The target is a deazaflavin-dependent oxidoreductase of the nitroreductase family.

Target sequence: MLLDLWRRQVRWMYRTGRPNALARFLNGLSARQYAAGLAPAHWVTLEVPGRRSGRLLAVPLVVADHDGGRYLVSMLGERVNWVANVRAAGGRAVLRHGRPEPVRLVDVPVPDRPPILRRHLALAPGARPHVPVDRHAPEAEFARIAADLPVFRILPDPPA

Starting binder sequence: MTKDEIYKRLLRAVFRYMEAAAAEDDEAEERYWKTARRLLKELLKAPDFSPGVFIKALLAMHQATGASDVFSGVSDD

Folding the sequences together gives this model.
């Protein structure tokens, strides 16, 4: 019951698939906090130039760990600002968690996405109401939606 | 309990929630989230209620779910 009430509150904050004013305010605070390193290590701020404005945008994201790799995931698909800006930048960006980490973000092929998507749902419970697959579902269920959900592998830039 | 004591307990519950989520311990994850939600309601009822402390508690819970990740940068370009 209390979990259901919280799920309703989160859905209200994002009921249109977009954050309302409260959610935008909290996201801005999170981006500053993650960039300062005042959060667990897998919580980072992505810095990437806006493709239209050229201004550096700061986006709070969760890094999913899988088999020794680090990944970023868009659970809302391709039609999100940070994904478009990453692609316009040729995959080059900075992750910040106290210190800047220049990275190259490389698309993960669709067949390799399912276990990474599952791990992201484990780390980011707030994403769960917006994805039509349960985090305990077989990998085949994630495979059915994987083509719609971008996954980027985080690599050093320049390469080690 | 004072607002500050409730807030400190809420932060502890949120931290344990994040640990449970990362460990994929579903039972512990649910338990600590219920604790955090209860403490958030107690902040509203505290005789020394502070909107600032309440907003900090909301921030901590929002961050812990990764909700900012899900919707960061939604746009049509």

All structures and binding outcomes here are computational estimates drawn from predicted interfaces, and none has been measured.

The first candidate makes the replacements Ala22Gly + Phe71Trp in the binder. Ala22, in helix 1, hydrogen-bonds through its backbone to target Arg119, and Phe71, in helix 4, lies against target Tyr14, Gly17, Arg18, Pro19, Leu76 and His130. Predicted binding is essentially unchanged, and the starting design remains the best so far. Gly22 keeps the backbone bond, which needs no side chain. Trp71 loses target Arg18 and Pro19 but keeps the rest, suggesting that this site accepts a larger aromatic ring.

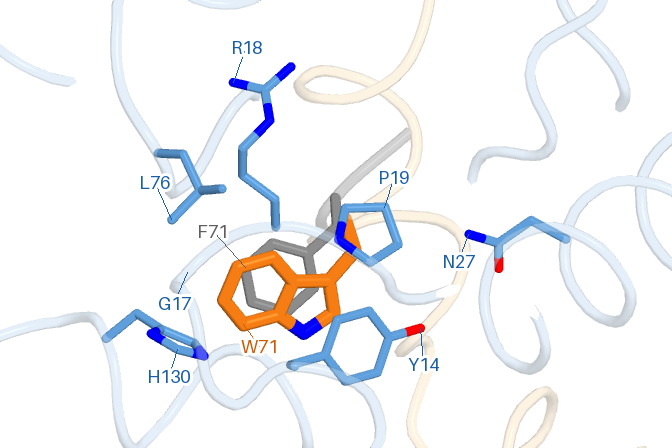
Phe71Trp near target Tyr14, Leu76 and His130, with the old side chain in gray, the new one in orange and target residues in blue. Only one of the repeated predictions is pictured each time, with dashes for its possible hydrogen bonds; the description keeps to bonds found in a majority of the models.

Met18Gln + Asp77Glu alters helix 1, where Met18 rests on target Pro40 and Trp43, and the binder's C-terminal tail, where Asp77 only brushes target Arg51, Arg52, Asn81 and Asn85. This candidate outperforms the starting design in silico and becomes the best design so far, so both replacements are carried forward. Gln18 keeps the contact with target Trp43, while Glu77 forms a salt bridge with target Arg55 and lies against Leu57. The longer acid plausibly reaches this arginine-rich loop more easily, although neither replacement is tested alone.

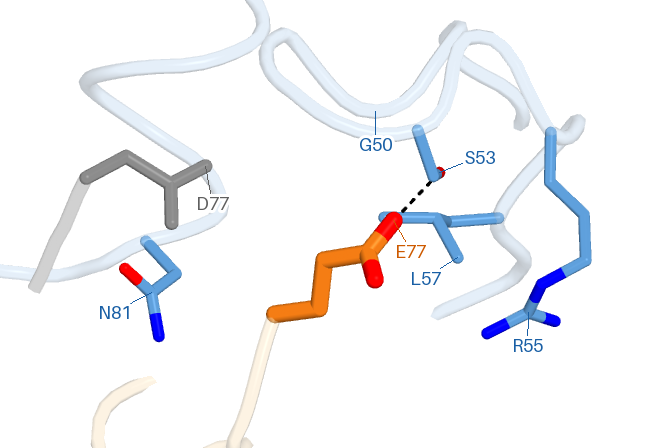
Asp77Glu near target Ser53, Arg55 and Leu57, with the old binder laid onto the new pose.

In Tyr17Met + Glu77Leu, the binder residues replaced are Tyr17, which sits against target Pro125 from helix 1, and Glu77, which pairs with target Arg55. Computed binding goes down. Met17 hardly reaches the proline, and Leu77 loses the salt bridge and only grazes target Leu57. Aromatic rings stack well on proline, and leucine offers arginine no charge, so either loss could contribute.

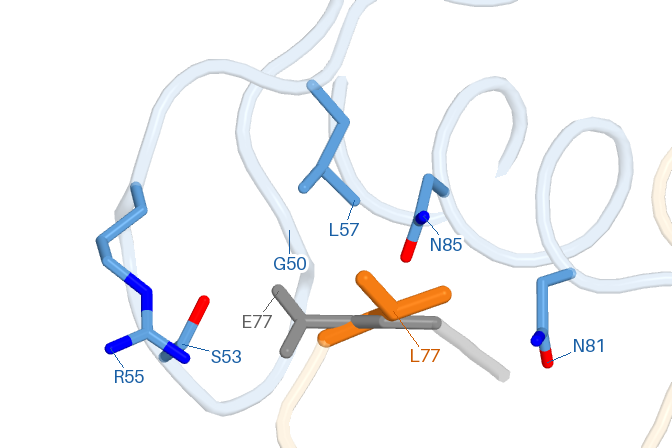
Glu77Leu beside target Ser53, Arg55 and Leu57.

Glu24Leu + Asp69Ile exchanges two binder acids for hydrophobic residues. Glu24, in the loop after helix 1, forms salt bridges with target Arg118 and Arg119. Asp69, in helix 4, contacts target Leu61 and Val62 and hydrogen-bonds to the Val62 backbone and to His120. Predicted binding is sharply reduced. The complex cannot be modelled reliably, so the new contacts are unknown, but neither new side chain can supply the polar interactions of a carboxylate.

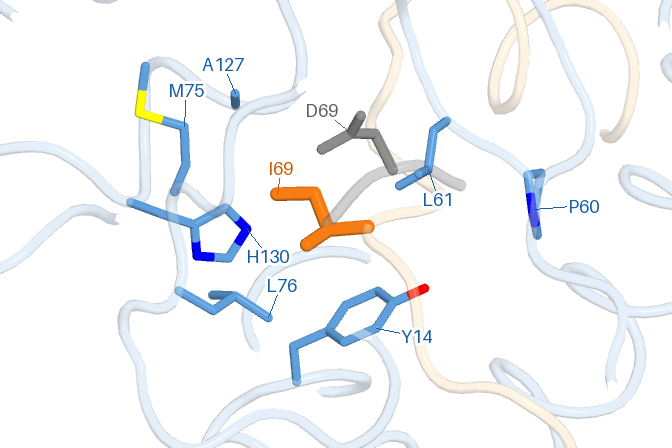
Asp69Ile with target Pro60, Leu61 and Leu76.

Leu44Lys + Leu59Ala replaces binder Leu44, a helix 2 residue with no consistent target contact, and Leu59, which nestles against target Leu26 and Leu29 from helix 3. The candidate underperforms the best design so far in silico. Lys44 also stays clear of the target, and Ala59 makes only marginal contact with target Leu26 and Ser30. Lost hydrophobic packing is the likely cost, and new hydrogen bonds from binder Glu77 to the backbone of target Arg51 and Arg52 do not appear to offset it.

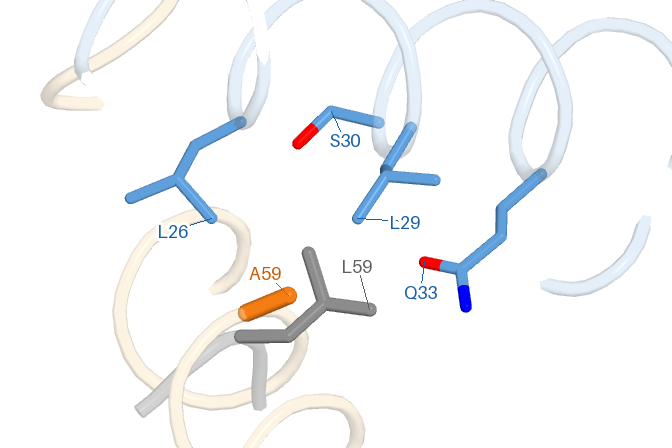
Leu59Ala facing target Leu26, Leu29 and Ser30.

The next candidate is Phe49Pro + Ser72Lys. Binder Phe49 lies in a loop without lasting target contact, whereas Ser72, at the start of the tail, touches target Val59 and hydrogen-bonds to Asn27 and the Pro60 backbone. Computed binding drops steeply. Lys72 loses these interactions and merely skims target Tyr14 and Pro19. Lysine is probably too long for a site that suits a small hydroxyl side chain, though Pro49 may also disturb the binder's fold.

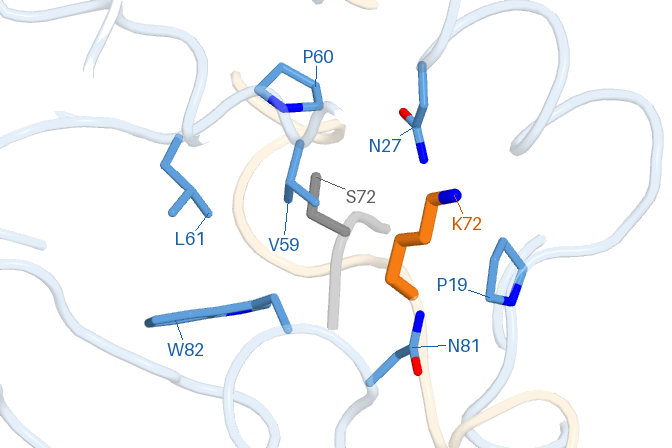
Ser72Lys near target Pro19, Asn27, Val59 and Pro60.

Leu58Phe + Asp69Gly changes binder Leu58, which meets target Trp6 from helix 3, and Asp69, the hydrogen-bond partner of target Val62 and His120. Predicted binding is reduced. Phe58 still meets the tryptophan, but Gly69 loses both bonds and is left in faint contact with target Pro60 and Leu61. Binder His62 and Gln63 also lose their bonds to target Asn27 and Ser30, respectively, which suggests a loosening that extends beyond position 69.

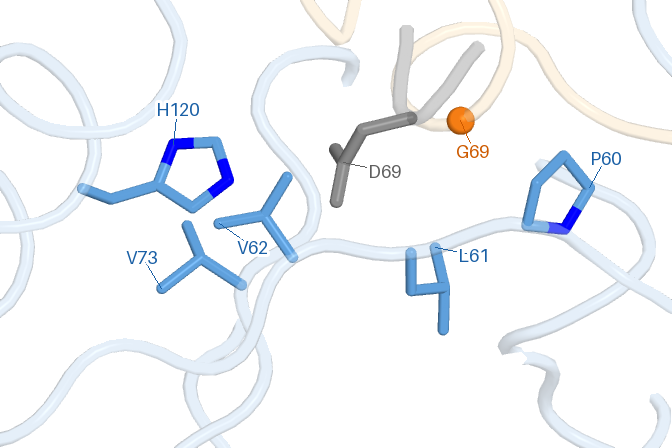
Asp69Gly with target Leu61, Val62 and His120.

Glu29Asp + Val70Leu shortens one binder side chain and lengthens another. Glu29, in helix 2, forms a salt bridge with target Arg128, and Val70, in helix 4, fits against target Leu76, Ala127 and His130. In silico, this candidate underperforms by a wide margin, and no dependable binding arrangement emerges. Aspartate may fall short of the arginine, or leucine may crowd the valine's site, but there are no contacts to distinguish these possibilities.

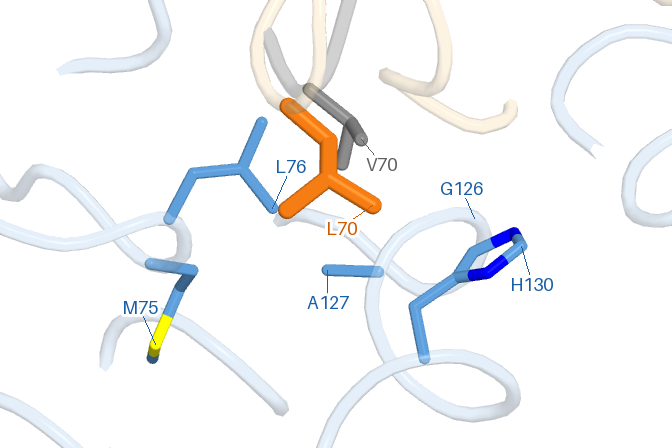
Val70Leu near target Leu76, Ala127 and His130.

With Tyr17Ser + Thr65Val, the positions concerned are binder Tyr17, against target Pro125, and Thr65 in helix 3, whose backbone hydrogen-bonds to that of target Gly126. Computed binding falls. Val65 keeps this bond and adds packing against the glycine, while Ser17 has no persistent target contact. As with methionine earlier, removing the ring weakens contact with the proline, which makes position 17 the likelier cause.

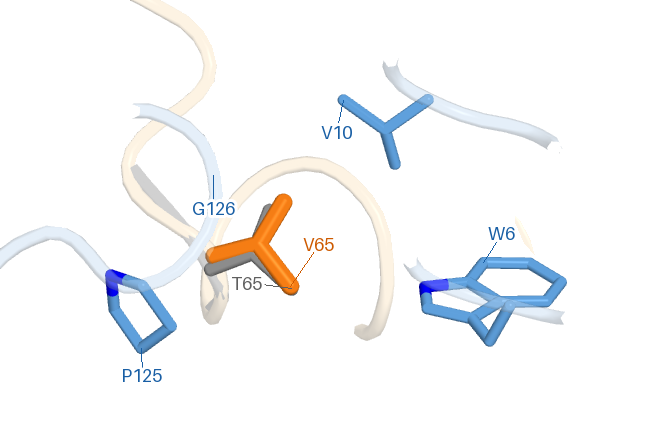
Thr65Val beside target Trp6, Pro125 and Gly126.

Asp26Tyr + His62Met acts on two polar contacts. Binder Asp26, in helix 2, forms a salt bridge with target Arg135 and a hydrogen bond with His136. Binder His62, in helix 3, touches target Leu26 and hydrogen-bonds to Asn27. The pair reduces predicted binding. Tyr26 lies against the same partners without either polar interaction, and Met62 turns toward target Trp6 and Met13. Packing alone appears to be a poor substitute at one or both sites.

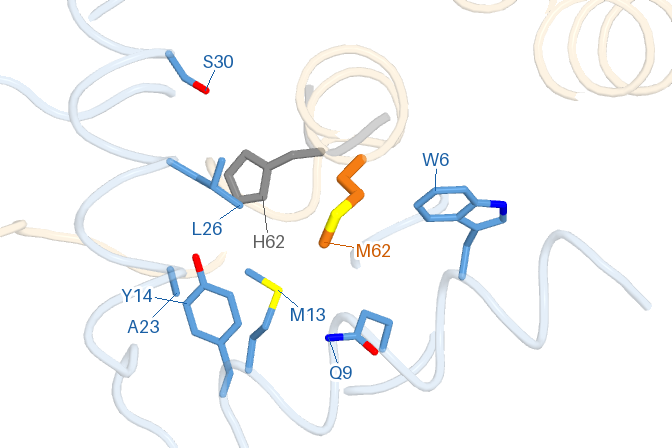
His62Met among target Trp6, Met13, Tyr14 and Leu26.

Asp26Tyr + Phe54Ile combines the same replacement of the acid facing target Arg135 and His136 with one at binder Phe54, a helix 3 residue lacking regular target contact. Computed binding goes down. Tyr26 again provides only packing, and Ile54 stays off the target, while binder Asp76 gains a salt bridge with target Arg18. The two Tyr26 candidates together point to the value of a negative charge here, although Ile54 could affect the binder's internal packing.

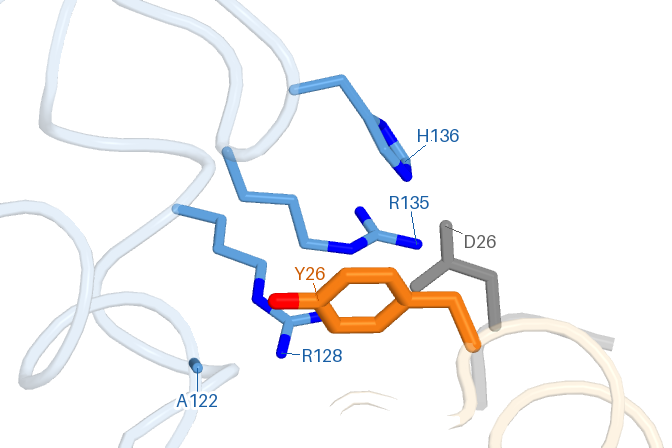
Asp26Tyr next to target Arg135 and His136.

Phe54Ile + Val70Thr pairs that off-interface replacement with one at binder Val70, which sits against target Leu76, Ala127 and His130. The candidate underperforms in silico. Neither new residue holds a stable target contact, and binder Ser72 loses its bond to the backbone of target Pro60. Threonine resembles valine in shape, so its hydroxyl may be unwelcome on this largely nonpolar patch, but Ile54 may share the responsibility.

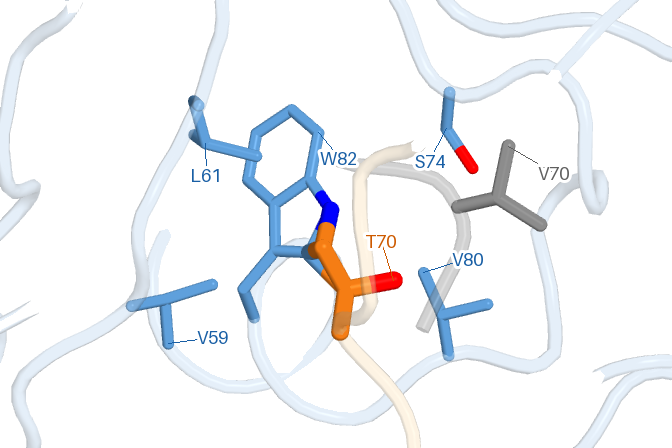
Val70Thr with target Val59, Leu61 and Trp82, with the old binder laid onto the new pose.

In Leu58Pro + Val74Gln, binder Leu58 starts out against target Trp6, and Val74, in the tail, against target Pro19. Predicted binding is greatly reduced. Pro58 retains only slight contact with target Trp6 and Leu26, and Gln74 moves to target Leu76. Proline lacks the backbone hydrogen that a helix needs, so distortion of helix 3 is a plausible cause, alongside the tail's lost contact.

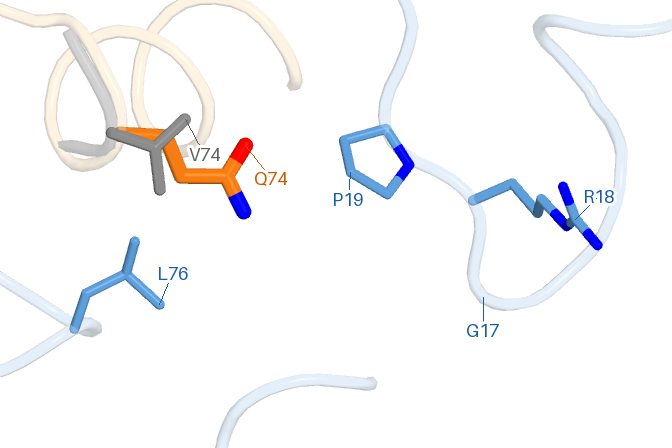
Val74Gln near target Arg18, Pro19 and Leu76.

Arg37Asn + Ser75Asp replaces binder Arg37, in helix 2 and without sustained target contact, and Ser75, whose backbone hydrogen-bonds to target Asn81 from the tail. Computed binding goes up, and both replacements are carried forward in the new best design so far. Asn37 hydrogen-bonds to the backbone of target Leu5 and Trp6, and Asp75 forms salt bridges with target Arg18 and Arg24 while touching Pro19. Binder Leu40, Leu58 and Ala64 gain contacts with target Leu5, Gln9 and Trp43, respectively. A short amide suits exposed backbone and an acid suits neighboring arginines, so both replacements may help.

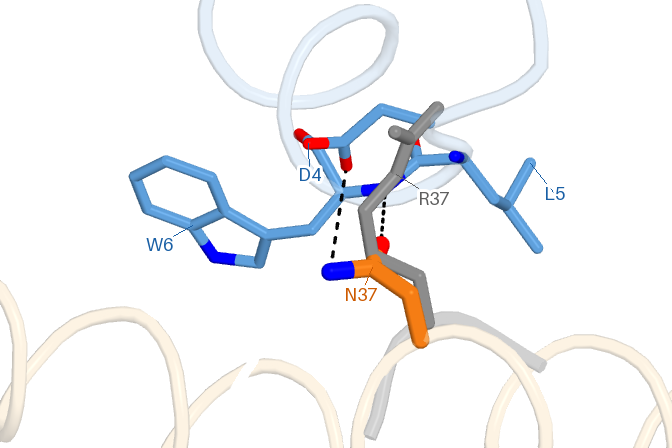
Arg37Asn beside target Asp4, Leu5 and Trp6.

The following candidate carries Asp69Lys + Glu77Asp. Binder Asp69 still bonds to target Val62 and His120, while Glu77 now hydrogen-bonds along target Arg51, Arg52 and Ser53. It falls far behind the best design so far in silico. Asp77 preserves the bonds to that loop, but Lys69 only leans on target Trp43 and Val62, with its hydrogen bonds gone. The charge reversal at position 69 is therefore the more probable cause.

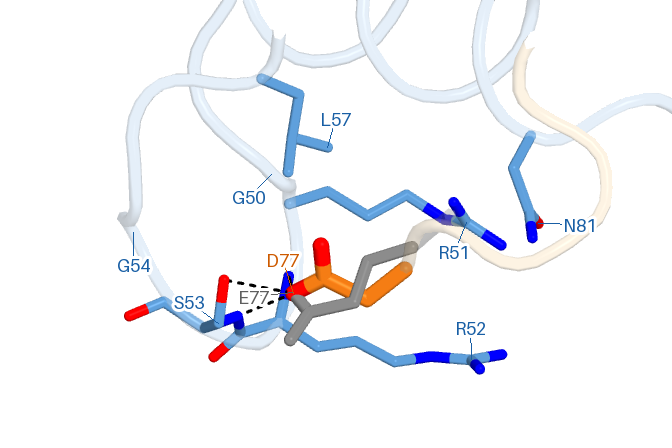
Glu77Asp along target Arg51, Arg52 and Ser53.

Gln18Ile + Asp69Met places nonpolar side chains at binder Gln18, here touching target Pro40 and Trp43, and at Asp69, bonded to target Val62 and His120. Predicted binding is reduced. Ile18 keeps the same neighbors, and Met69 spreads across target Tyr34, Trp43, Pro60, Leu61 and Val62 without hydrogen bonding. Binder Asn37 also loses its bonds to the target backbone. Broader packing at position 69 does not seem to make up for the missing polar interactions.

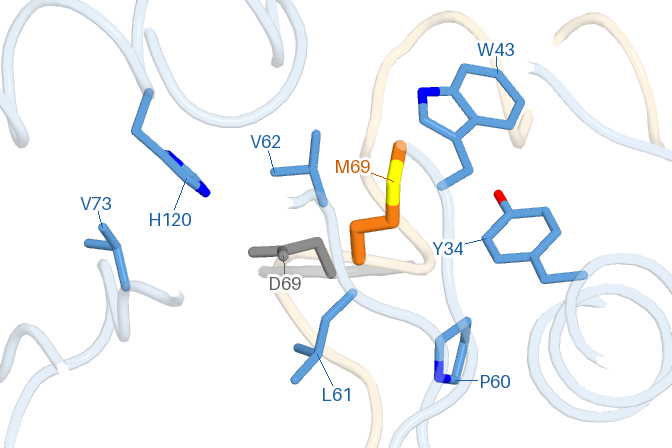
Asp69Met among target Tyr34, Trp43, Val62 and His120.

Leu59Met + Phe71Leu alters binder Leu59, against target Leu26 and Leu29, and Phe71, against target Tyr14, Leu76 and His130. Computed binding goes down markedly. Met59 keeps its partners, whereas Leu71 touches only target Val10 and Tyr14. The binder shifts as a whole, and its Trp33 and Asn37 lose their hold on target Trp6. Since tryptophan is tolerated at position 71, an aromatic ring there probably helps to seat the binder.

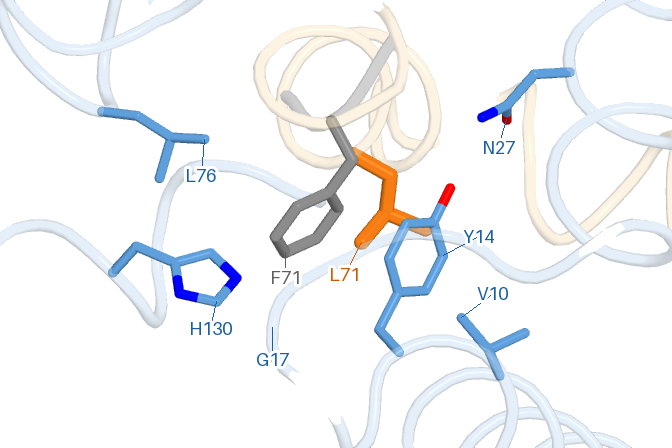
Phe71Leu near target Val10, Tyr14, Leu76 and His130.

Gln63Trp + Asp69Ser changes binder Gln63, which hydrogen-bonds from helix 3 to target Ser30 and Gln33 and touches Tyr34 and Trp43, together with Asp69, bonded to target Val62 and His120. The candidate underperforms severely in silico. Trp63 contacts target Gln33, Tyr34 and Trp43 but makes none of glutamine's hydrogen bonds. Ser69 keeps the bond to the Val62 backbone and loses the one to His120. Polar losses at both sites, perhaps with crowding by the tryptophan, likely explain the drop.

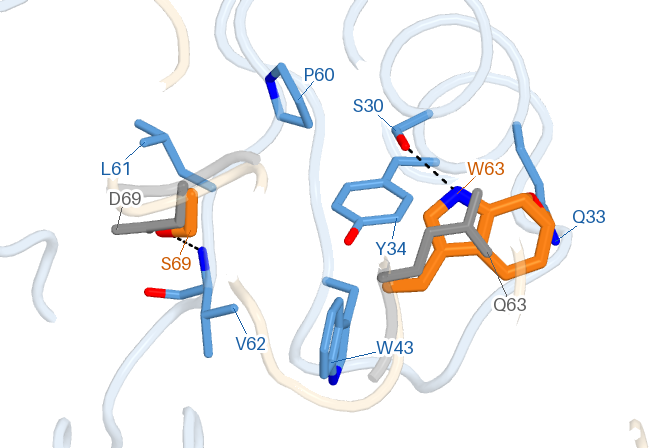
Gln63Trp + Asp69Ser with target Ser30, Gln33, Tyr34, Trp43 and Val62.

The best design overall carries Met18Gln + Arg37Asn + Ser75Asp + Asp77Glu. Its predicted binding is greatly improved over the starting design, and its interface is modelled with confidence.

Final binder sequence: MTKDEIYKRLLRAVFRYQEAAAAEDDEAEERYWKTANRLLKELLKAPDFSPGVFIKALLAMHQATGASDVFSGVDDE

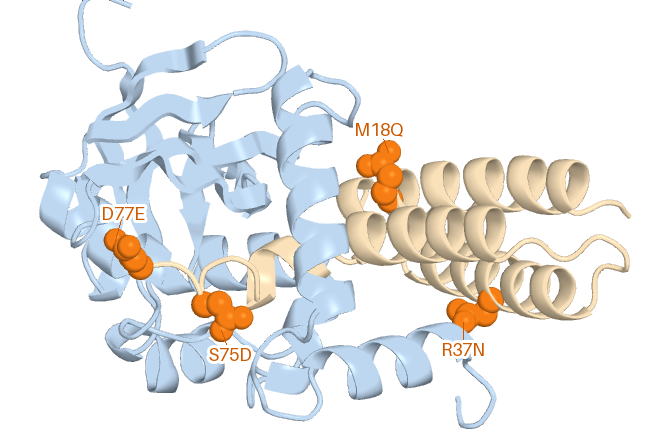
The final complex, with the target in pale blue, the binder in pale orange and side chains that differ from the start as orange spheres.

For this target, the predictions favor a closely fitted hydrophobic center secured by hydrogen bonds, though the paired replacements make each position's role an inference. In binder helix 4, they favor Asp69 bonded to target His120 and the Val62 backbone, a compact nonpolar Val70, and an aromatic residue at position 71 against target Tyr14, Leu76 and His130. Every candidate that replaces Asp69 underperforms in silico. In helix 3, they favor Leu59 on the target's leucines and hydrogen-bonding side chains at His62 and Gln63. Elsewhere in the binder, they favor the Tyr17 ring on target Pro125, Asn37 at the target's N-terminal backbone, and a small Ser72, with Gln18 acceptable beside target Trp43.

Around this center, the predictions favor acids facing the target's arginines: binder Glu24 at Arg119, Asp26 at Arg135, Glu29 at Arg128, Asp75 at Arg18 and Arg24, and an acid at position 77 along the loop from Arg51 to Arg55. They disfavor trading these polar contacts for hydrophobic bulk, placing lysine at binder position 69 or 72, removing the rings at positions 17 and 71, and introducing proline into helix 3.